# Substitutions in an antibody Fv against a Mutator family transposase

Target, a Mutator family transposase from Hyphomicrobiales (possibly a single domain): MDKDVAIAILSLAKSTDDIIGKLYTEIERIVDKNLKAQFDKAVGDLMGTIARDLIFPIEKFYPDLTIDDQPNQARP

Starting Fv, with heavy chain (HC) and light chain (LC) each numbered sequentially: VH: EVQLVESGGGLVQPGGSLRLSCAASGFTLDDYLMHWVRQAPGKGLEWVASILLEYELTYYADSVKGRFTISADTSKNTAYLQMNSLRAEDTAVYYCARSDFYKGLDYWGQGTLVTVSS VL: DIQMTQSPSSLSASVGDRVTITCRASQSIVYRLAWYQQKPGKAPKLLIYSARNLESGVPSRFSGSRSGTDFTLTISSLQPEDFATYYCQQFRSWPWTFGQGTKVEIK

The predicted pose of the binder on its target:
Amino acid sequence: MDKDVAIAILSLAKSTDDIIGKLYTEIERIVDKNLKAQFDKAVGDLMGTIARDLIFPIEKFYPDLTIDDQPNQARP
Amino acid sequence: EVQLVESGGGLVQPGGSLRLSCAASGFTLDDYLMHWVRQAPGKGLEWVASILLEYELTYYADSVKGRFTISADTSKNTAYLQMNSLRAEDTAVYYCARSDFYKGLDYWGQGTLVTVSS
Amino acid sequence: DIQMTQSPSSLSASVGDRVTITCRASQSIVYRLAWYQQKPGKAPKLLIYSARNLESGVPSRFSGSRSGTDFTLTISSLQPEDFATYYCQQFRSWPWTFGQGTKVEIK
């Protein structure tokens, strides 16, 4: 896997957090407690799949890409 | 059902070594991240190390890099923290904890005390 | 590293009071925040994950919310068993970091 492709996939996978946050906000409006719990679980499973199957495999290939908390400028 | 039991804490001299164990039951280590979190007496929580066995990934706090090693043995369903070159500031209760991939630390052990003093 | 700043460091309140604890992240963590309760001599217990979701078995008087990088844990009616120290923790970026804790004492 080329590093440019890994960076692009990792960036997109992490950006899904914004969509996941919006899903949780709308799910909070569900009155039926059982259905709300069902949707909360579905979103949690989605978050889990993105991390387990996209993010962590890329971090295995390129351990230096685990630096999501680094500034936009280069670091030693 | 889900249980984490730490062991191996004790009194050790500065510069010494100690190995902590975290025996897990009710789940398979392979499916989760495993963590060590410590708490110095009267202080807050500090994340120390994590392991994801599926991808052989390990993560360390800067304060322990090069001195501590997190590992696991799937046949014993047990995680470990090898602590070398121990310092007085490593004195803490060490908790083992589990997380899945979208929650924080949902299960914790009861902790094991490590005291580093001369 | 992402710093988590909790306030207040401690508070005293009466049974039945509404208690609010805040946690500020030094940069965006979106919804990757958890709240823990720790009683003296015990391990921490997960209360809230994803900033707002109650962990199974947690009483409904606990709630979490987010406004940008500011996060709030609310106890709507404080009970005697809520004496504890509360920690926020981000799990967006390594290293994972905790707030310094908020000790809740009953008057």

All structures and binding effects described here were predicted by computation rather than measured.

## HC F101L and LC R92M

Together, HC F101L and LC R92M were predicted to impair binding. In CDR-H3, Phe101 had rested against target Gly48, Arg52 and Phe56; the smaller leucine no longer reached Gly48. In CDR-L3, neutral methionine gave up Arg92's salt bridge to target Asp17. The pose also shifted, and HC Asp31 lost its salt bridge to target Arg52. Either substitution could have been responsible, and both were dropped.

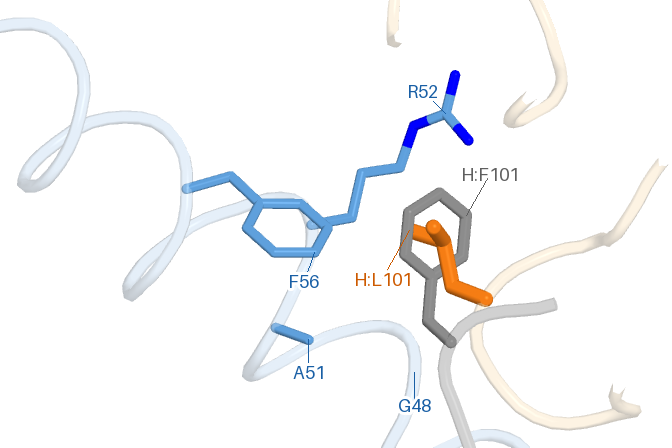
HC F101L beside target Gly48, Ala51, Arg52 and Phe56, with the old side chain gray, the new one orange and target residues blue. In every panel, a dashed line is a polar contact in that particular model; the description keeps to bonds found in a majority of the models.

## LC N53Y

LC N53Y left computed binding about the same and was not kept. In CDR-L2, Asn53 had only grazed target Tyr24 and Asp40, whereas tyrosine lay against both and hydrogen-bonded to Asp40. Neighboring LC Arg52 lost its salt bridge to that aspartate, so one interaction may simply have replaced another.

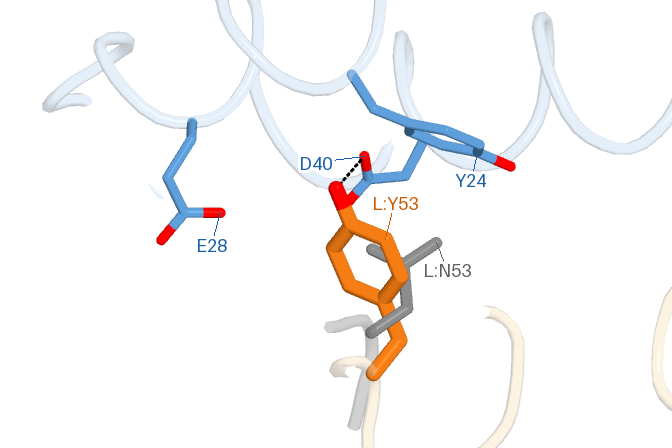
LC N53Y with target Tyr24, Glu28 and Asp40.

## HC E54Q

The modelled interaction held steady with HC E54Q, which was set aside. Removing this CDR-H2 charge broke a salt bridge to target Arg52, and HC Asp31 lost its own. New contacts from HC Tyr102 to target Asp45 and Gly48 may have compensated.

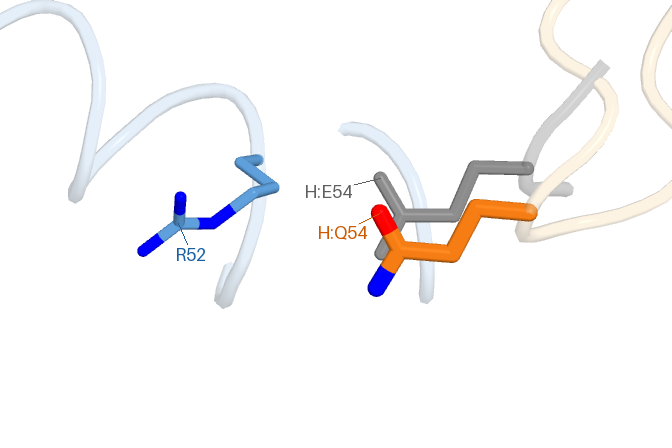
HC E54Q with target Arg52.

## HC E56Y

HC E56Y performed much like the starting design in silico and was not adopted. Glu56 in CDR-H2 had formed a salt bridge with target Lys60, which tyrosine scarcely reached. HC Tyr55's backbone hydrogen bond to that lysine also disappeared, suggesting that these polar links contributed little.

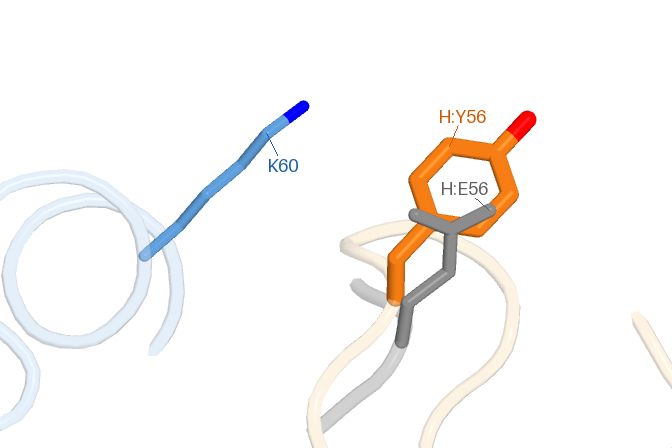
HC E56Y with target Lys60.

## LC S93R

Computed binding barely moved with LC S93R, so serine stayed. In CDR-L3, Ser93 had just brushed target Asp68. Arginine made fuller contact but formed no salt bridge, despite the complementary charge.

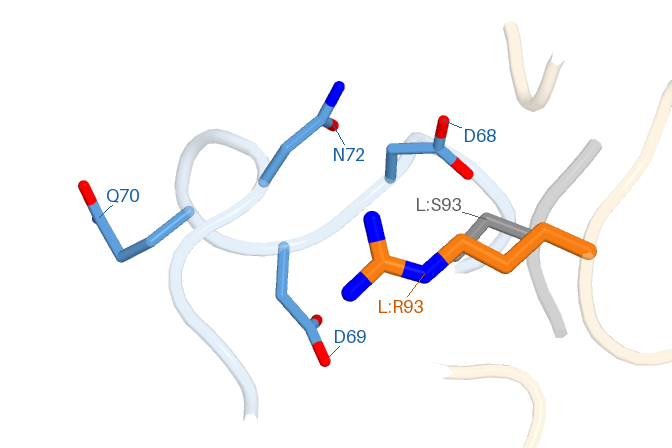
LC S93R with target Asp68, Asp69, Gln70 and Asn72.

## HC L57Y

HC L57Y weakened the modelled interaction and was rejected. Leu57 in CDR-H2 had nestled against target Phe56, Glu59 and Lys60; tyrosine retained only Lys60. HC Tyr55 also lost its contact with Phe56 and its hydrogen bond to the target Arg52 backbone. The larger ring probably fitted poorly and disturbed its neighbors.

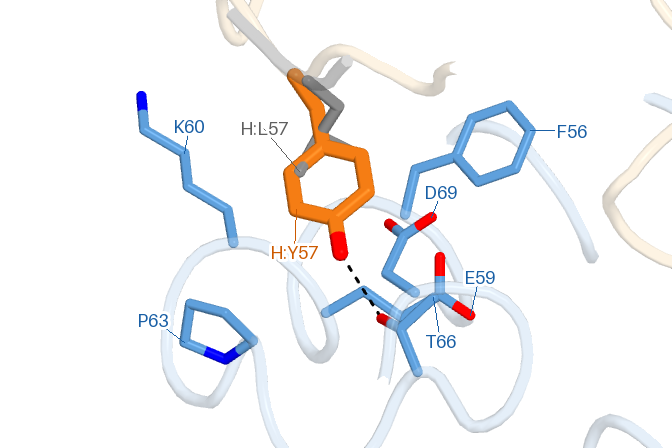
HC L57Y with target Phe56, Glu59, Lys60 and Thr66.

## LC S93D

LC S93D had no clear effect on predicted binding and was dropped. Aspartate settled against target Ile67 in place of serine's faint contact with Asp68. With arginine also tolerated, charge here seemed to matter little.

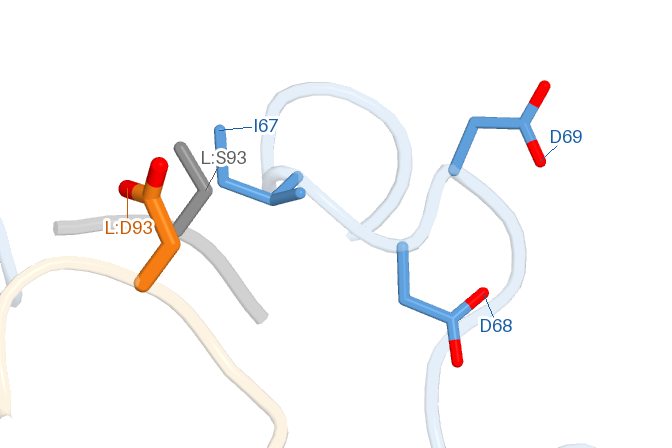
LC S93D with target Ile67, Asp68 and Asp69.

## LC V30F

With LC V30F, computed binding stayed level, and valine was retained. Val30 in CDR-L1 had touched target Asp17, and phenylalanine extended this to Ile20, Gly21 and Met47. However, the pose shifted, LC Tyr31 left target Gly21, and HC Asp31 and Tyr55 lost polar links. These losses may have cancelled the added packing.

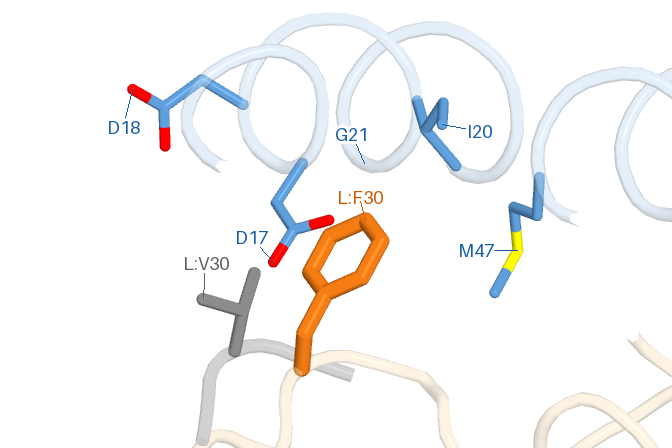
LC V30F with target Asp17, Ile20, Gly21 and Met47.

## LC Q27G

LC Q27G was predicted to leave binding essentially unchanged and was not kept. Neither residue at this CDR-L1 position made steady contact with the target. LC Arg52 lost its salt bridge to target Asp40, at no apparent cost.

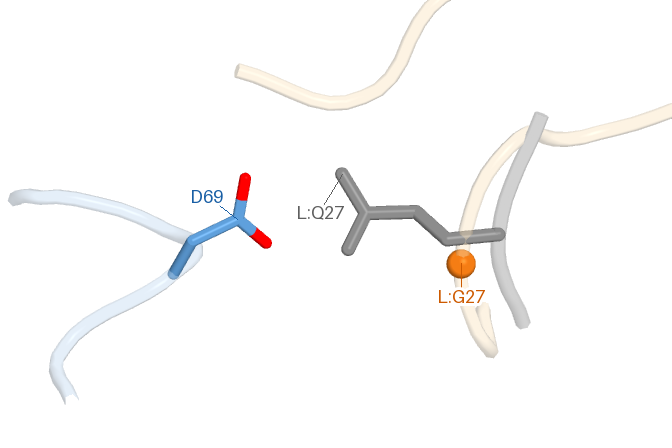
LC Q27G with target Asp69.

## LC S93T

The LC S93T variant roughly matched the best design so far in silico and was passed over. Threonine, with its extra methyl group, leaned on target Ile67 instead of skimming Asp68. As with aspartate, reaching Ile67 brought no evident benefit.

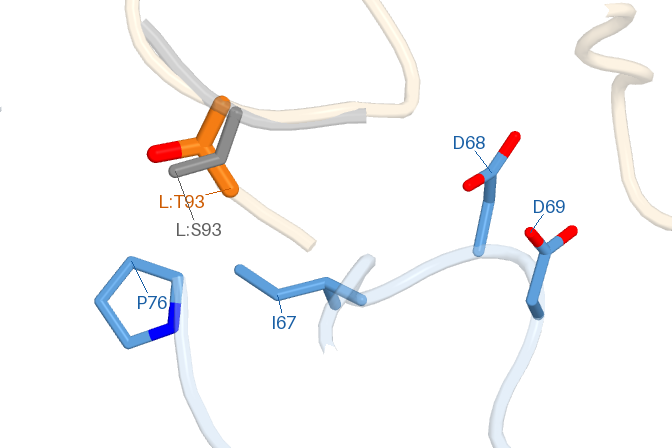
LC S93T with target Ile67, Asp68 and Asp69.

## LC Y31R

Computed binding went down with LC Y31R, which was discarded. Tyr31 in CDR-L1 had covered target Gly21. Arginine lay against target Tyr24 instead, and LC Arg52 lost its packing there. Glycine leaves a helix surface exposed, which a flat ring probably covers better than a flexible, charged chain.

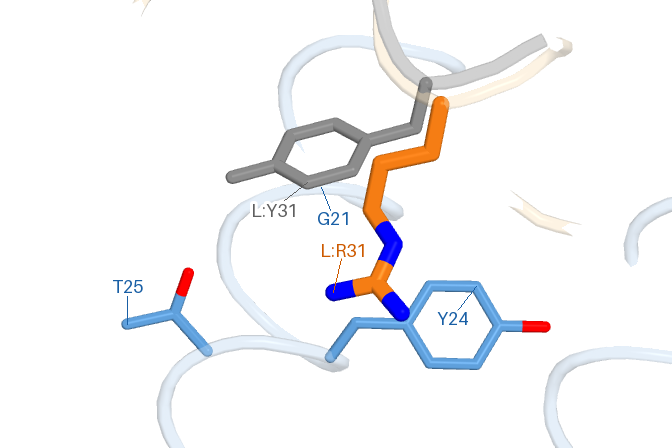
LC Y31R with target Gly21, Tyr24 and Thr25.

## HC Y59H and HC F101Y

The pair HC Y59H and HC F101Y underperformed in silico and was not carried forward. In CDR-H2, histidine kept Tyr59's contact with target Thr66 but lost the packing against Phe56 and the hydrogen bond to Glu59. Tyr101 preserved phenylalanine's contacts, while HC Tyr55 and Glu56 lost polar links to target Lys60. Position 59 looked the likelier cause, although neither substitution was tested alone.

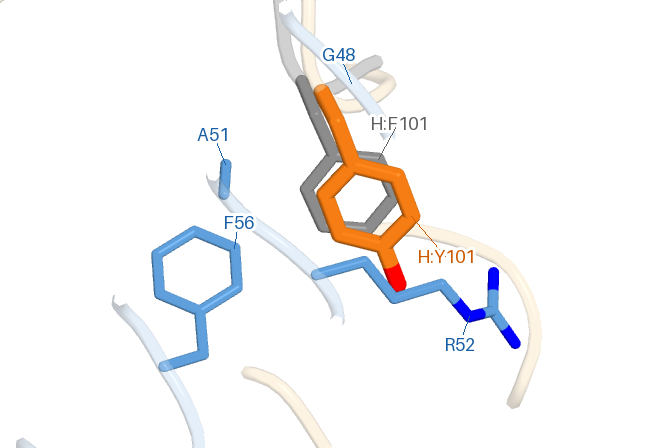
HC F101Y with target Gly48, Ala51, Arg52 and Phe56.

## LC Y31F

LC Y31F was predicted to improve binding and became the best design so far. Where tyrosine had covered target Gly21, phenylalanine also reached Asp17, Ile20, Tyr24 and Met47. The pose shifted, and HC Leu33 and Tyr59 lost contact with target Phe56. Without a hydroxyl to accommodate, the ring could probably settle further into this largely nonpolar patch.

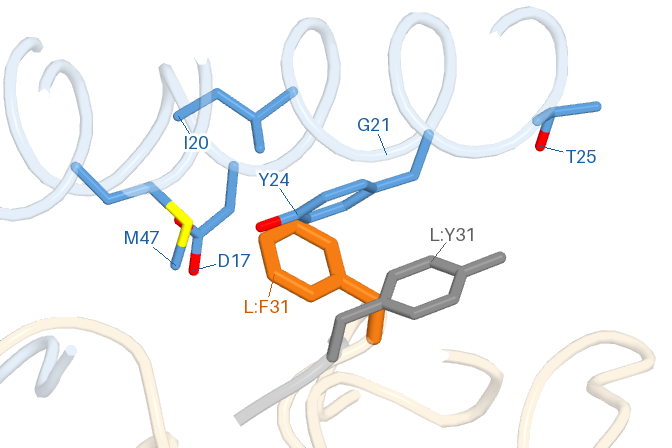
LC Y31F with target Asp17, Ile20, Gly21, Tyr24 and Met47.

## HC L52V and LC W94R

The modelled interaction grew stronger with HC L52V and LC W94R, and both joined LC Phe31 in the best design so far. In CDR-H2, valine preserved leucine's contact with target Phe56, and HC Tyr59 returned to that ring. In CDR-L3, Trp94 had hardly met target Asp68, whereas arginine formed salt bridges with Glu59 and Asp68 and a hydrogen bond to the Thr66 backbone. Matching this acidic patch was a plausible source of the gain, but the substitutions were not separated.

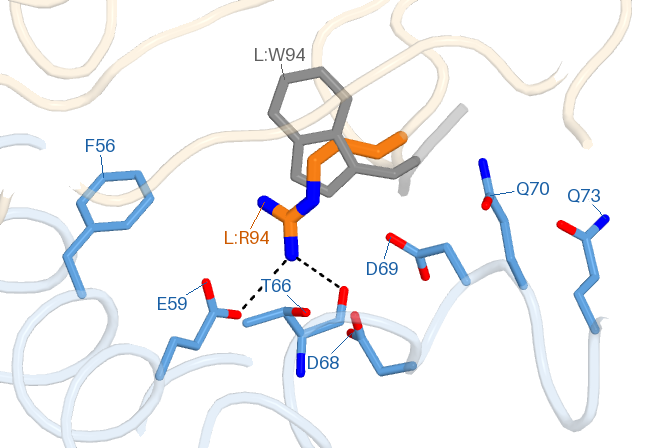
LC W94R with target Glu59, Thr66 and Asp68.

## HC L57K

Computed binding fell sharply with HC L57K, so leucine stayed. Leu57 had contacted target Phe56 and Glu59. Lysine abandoned Phe56 and lay against Glu59 and Lys60 without forming a salt bridge. Like tyrosine, it probably suffered from losing the nonpolar contact, and a positive charge beside target Lys60 may have added to the cost.

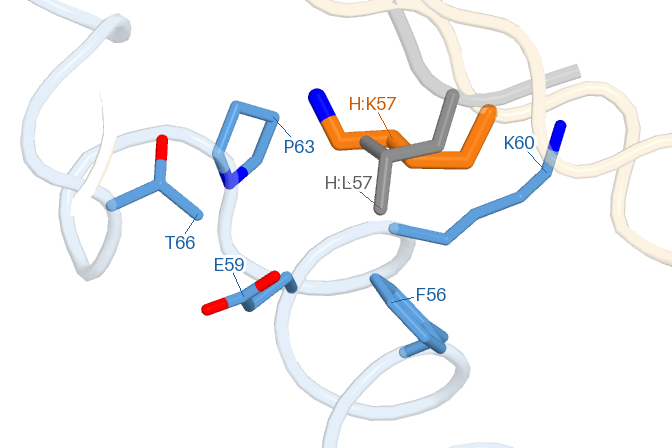
HC L57K with target Phe56, Glu59 and Lys60.

## HC Y55W

HC Y55W made little difference to the modelled interaction and was not adopted. In CDR-H2, tryptophan kept tyrosine's hydrogen bonds to target Arg52 and Lys60 and its packing against Phe56 and Pro57. Side-chain contact with Lys60 passed to HC Leu57. Either aromatic residue seemed able to do the job.

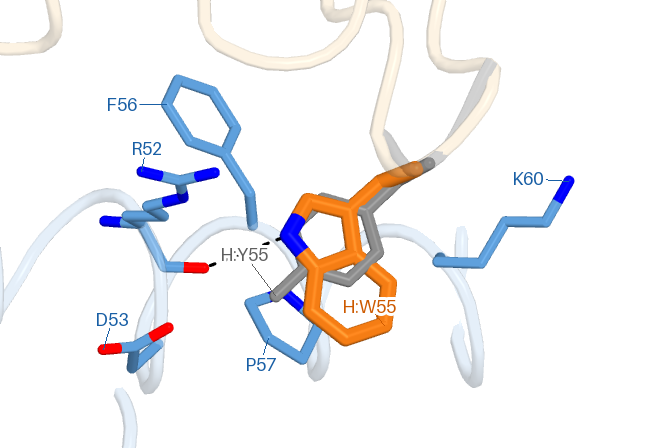
HC Y55W with target Arg52, Phe56, Pro57 and Lys60.

## LC V30L and LC F31N

Combining LC V30L with LC F31N was predicted to impair binding, and both were rejected. Leucine kept valine's contact with target Asp17. Asparagine still touched target Tyr24 but left Gly21, and LC Arg52 lost its hold on Tyr24. Uncovering Gly21 echoed Y31R, though a cost from leucine could not be excluded.

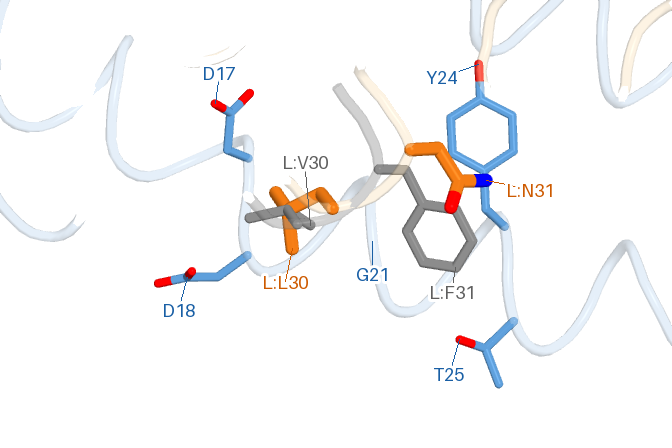
LC F31N and V30L with target Asp17, Gly21 and Tyr24.

## LC S93N

LC S93N outperformed the best design so far in silico and was kept. In this background, Ser93 had hydrogen-bonded to target Asp69. Asparagine bonded to target Lys14 instead and rested against Asp68, while LC Phe31 regained contact with target Asp17. The amide may have offered suitable reach and hydrogen-bonding geometry. The other replacements here preceded LC Phe31 and Arg94, however, so the advantage could depend on that context.

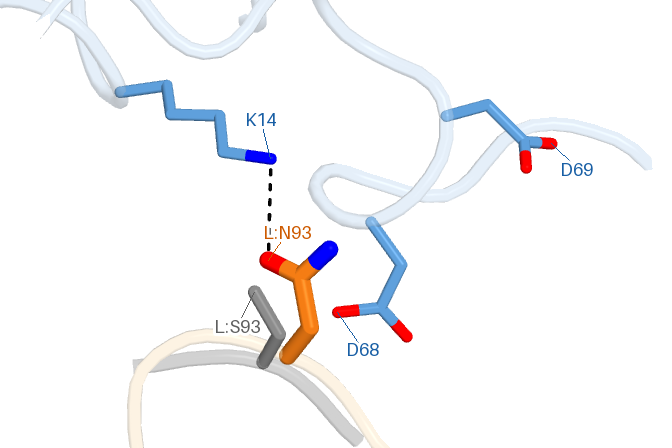
LC S93N with target Lys14, Asp68 and Asp69.

## The resulting design

The best design overall carried HC L52V with LC Y31F, S93N and W94R. Its predicted binding was far stronger than the starting design's, and its interface was modelled with confidence.

Final sequence: VH: EVQLVESGGGLVQPGGSLRLSCAASGFTLDDYLMHWVRQAPGKGLEWVASIVLEYELTYYADSVKGRFTISADTSKNTAYLQMNSLRAEDTAVYYCARSDFYKGLDYWGQGTLVTVSS VL: DIQMTQSPSSLSASVGDRVTITCRASQSIVFRLAWYQQKPGKAPKLLIYSARNLESGVPSRFSGSRSGTDFTLTISSLQPEDFATYYCQQFRNRPWTFGQGTKVEIK

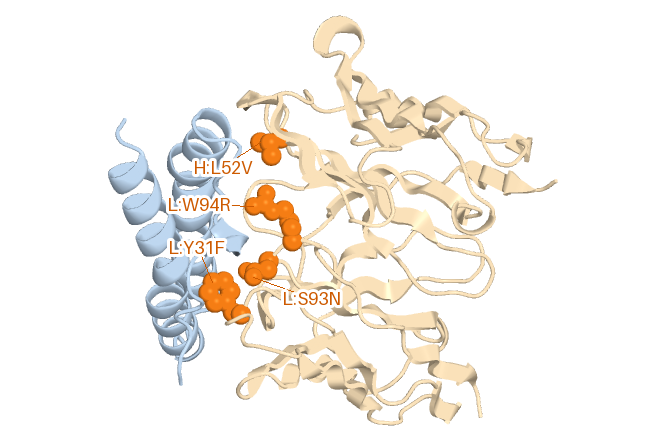
The final complex, with the target pale blue, the binder pale orange and side chains that differ from the start as orange spheres.

## What this target wants from a binder

The predictions favor nonpolar cover around target Phe56, supplied by HC Val52, Tyr55, Leu57, Tyr59 and Phe101. Leucine suited HC 57 best, and either tyrosine or tryptophan served at HC 55. They also favor a hydrophobic ring at LC 31, over target Gly21 and between Ile20, Tyr24 and Met47.

Around these patches, the preferred design placed LC Arg32 and Arg92 at target Asp17, LC Arg94 between target Glu59 and Asp68, and a neutral amide at LC 93 beside target Lys14. Support for Arg92 and Arg94 included only paired substitutions, and Arg32 was never varied. The salt bridges from HC 54 and 56 each appeared dispensable.

The predictions argue against tyrosine or lysine at HC 57, arginine and probably asparagine at LC 31, and, less certainly, smaller residues at HC 59 and 101. Extra bulk at LC 30 or 53 brought no computed gain, apparently because the new contacts came at the expense of existing ones.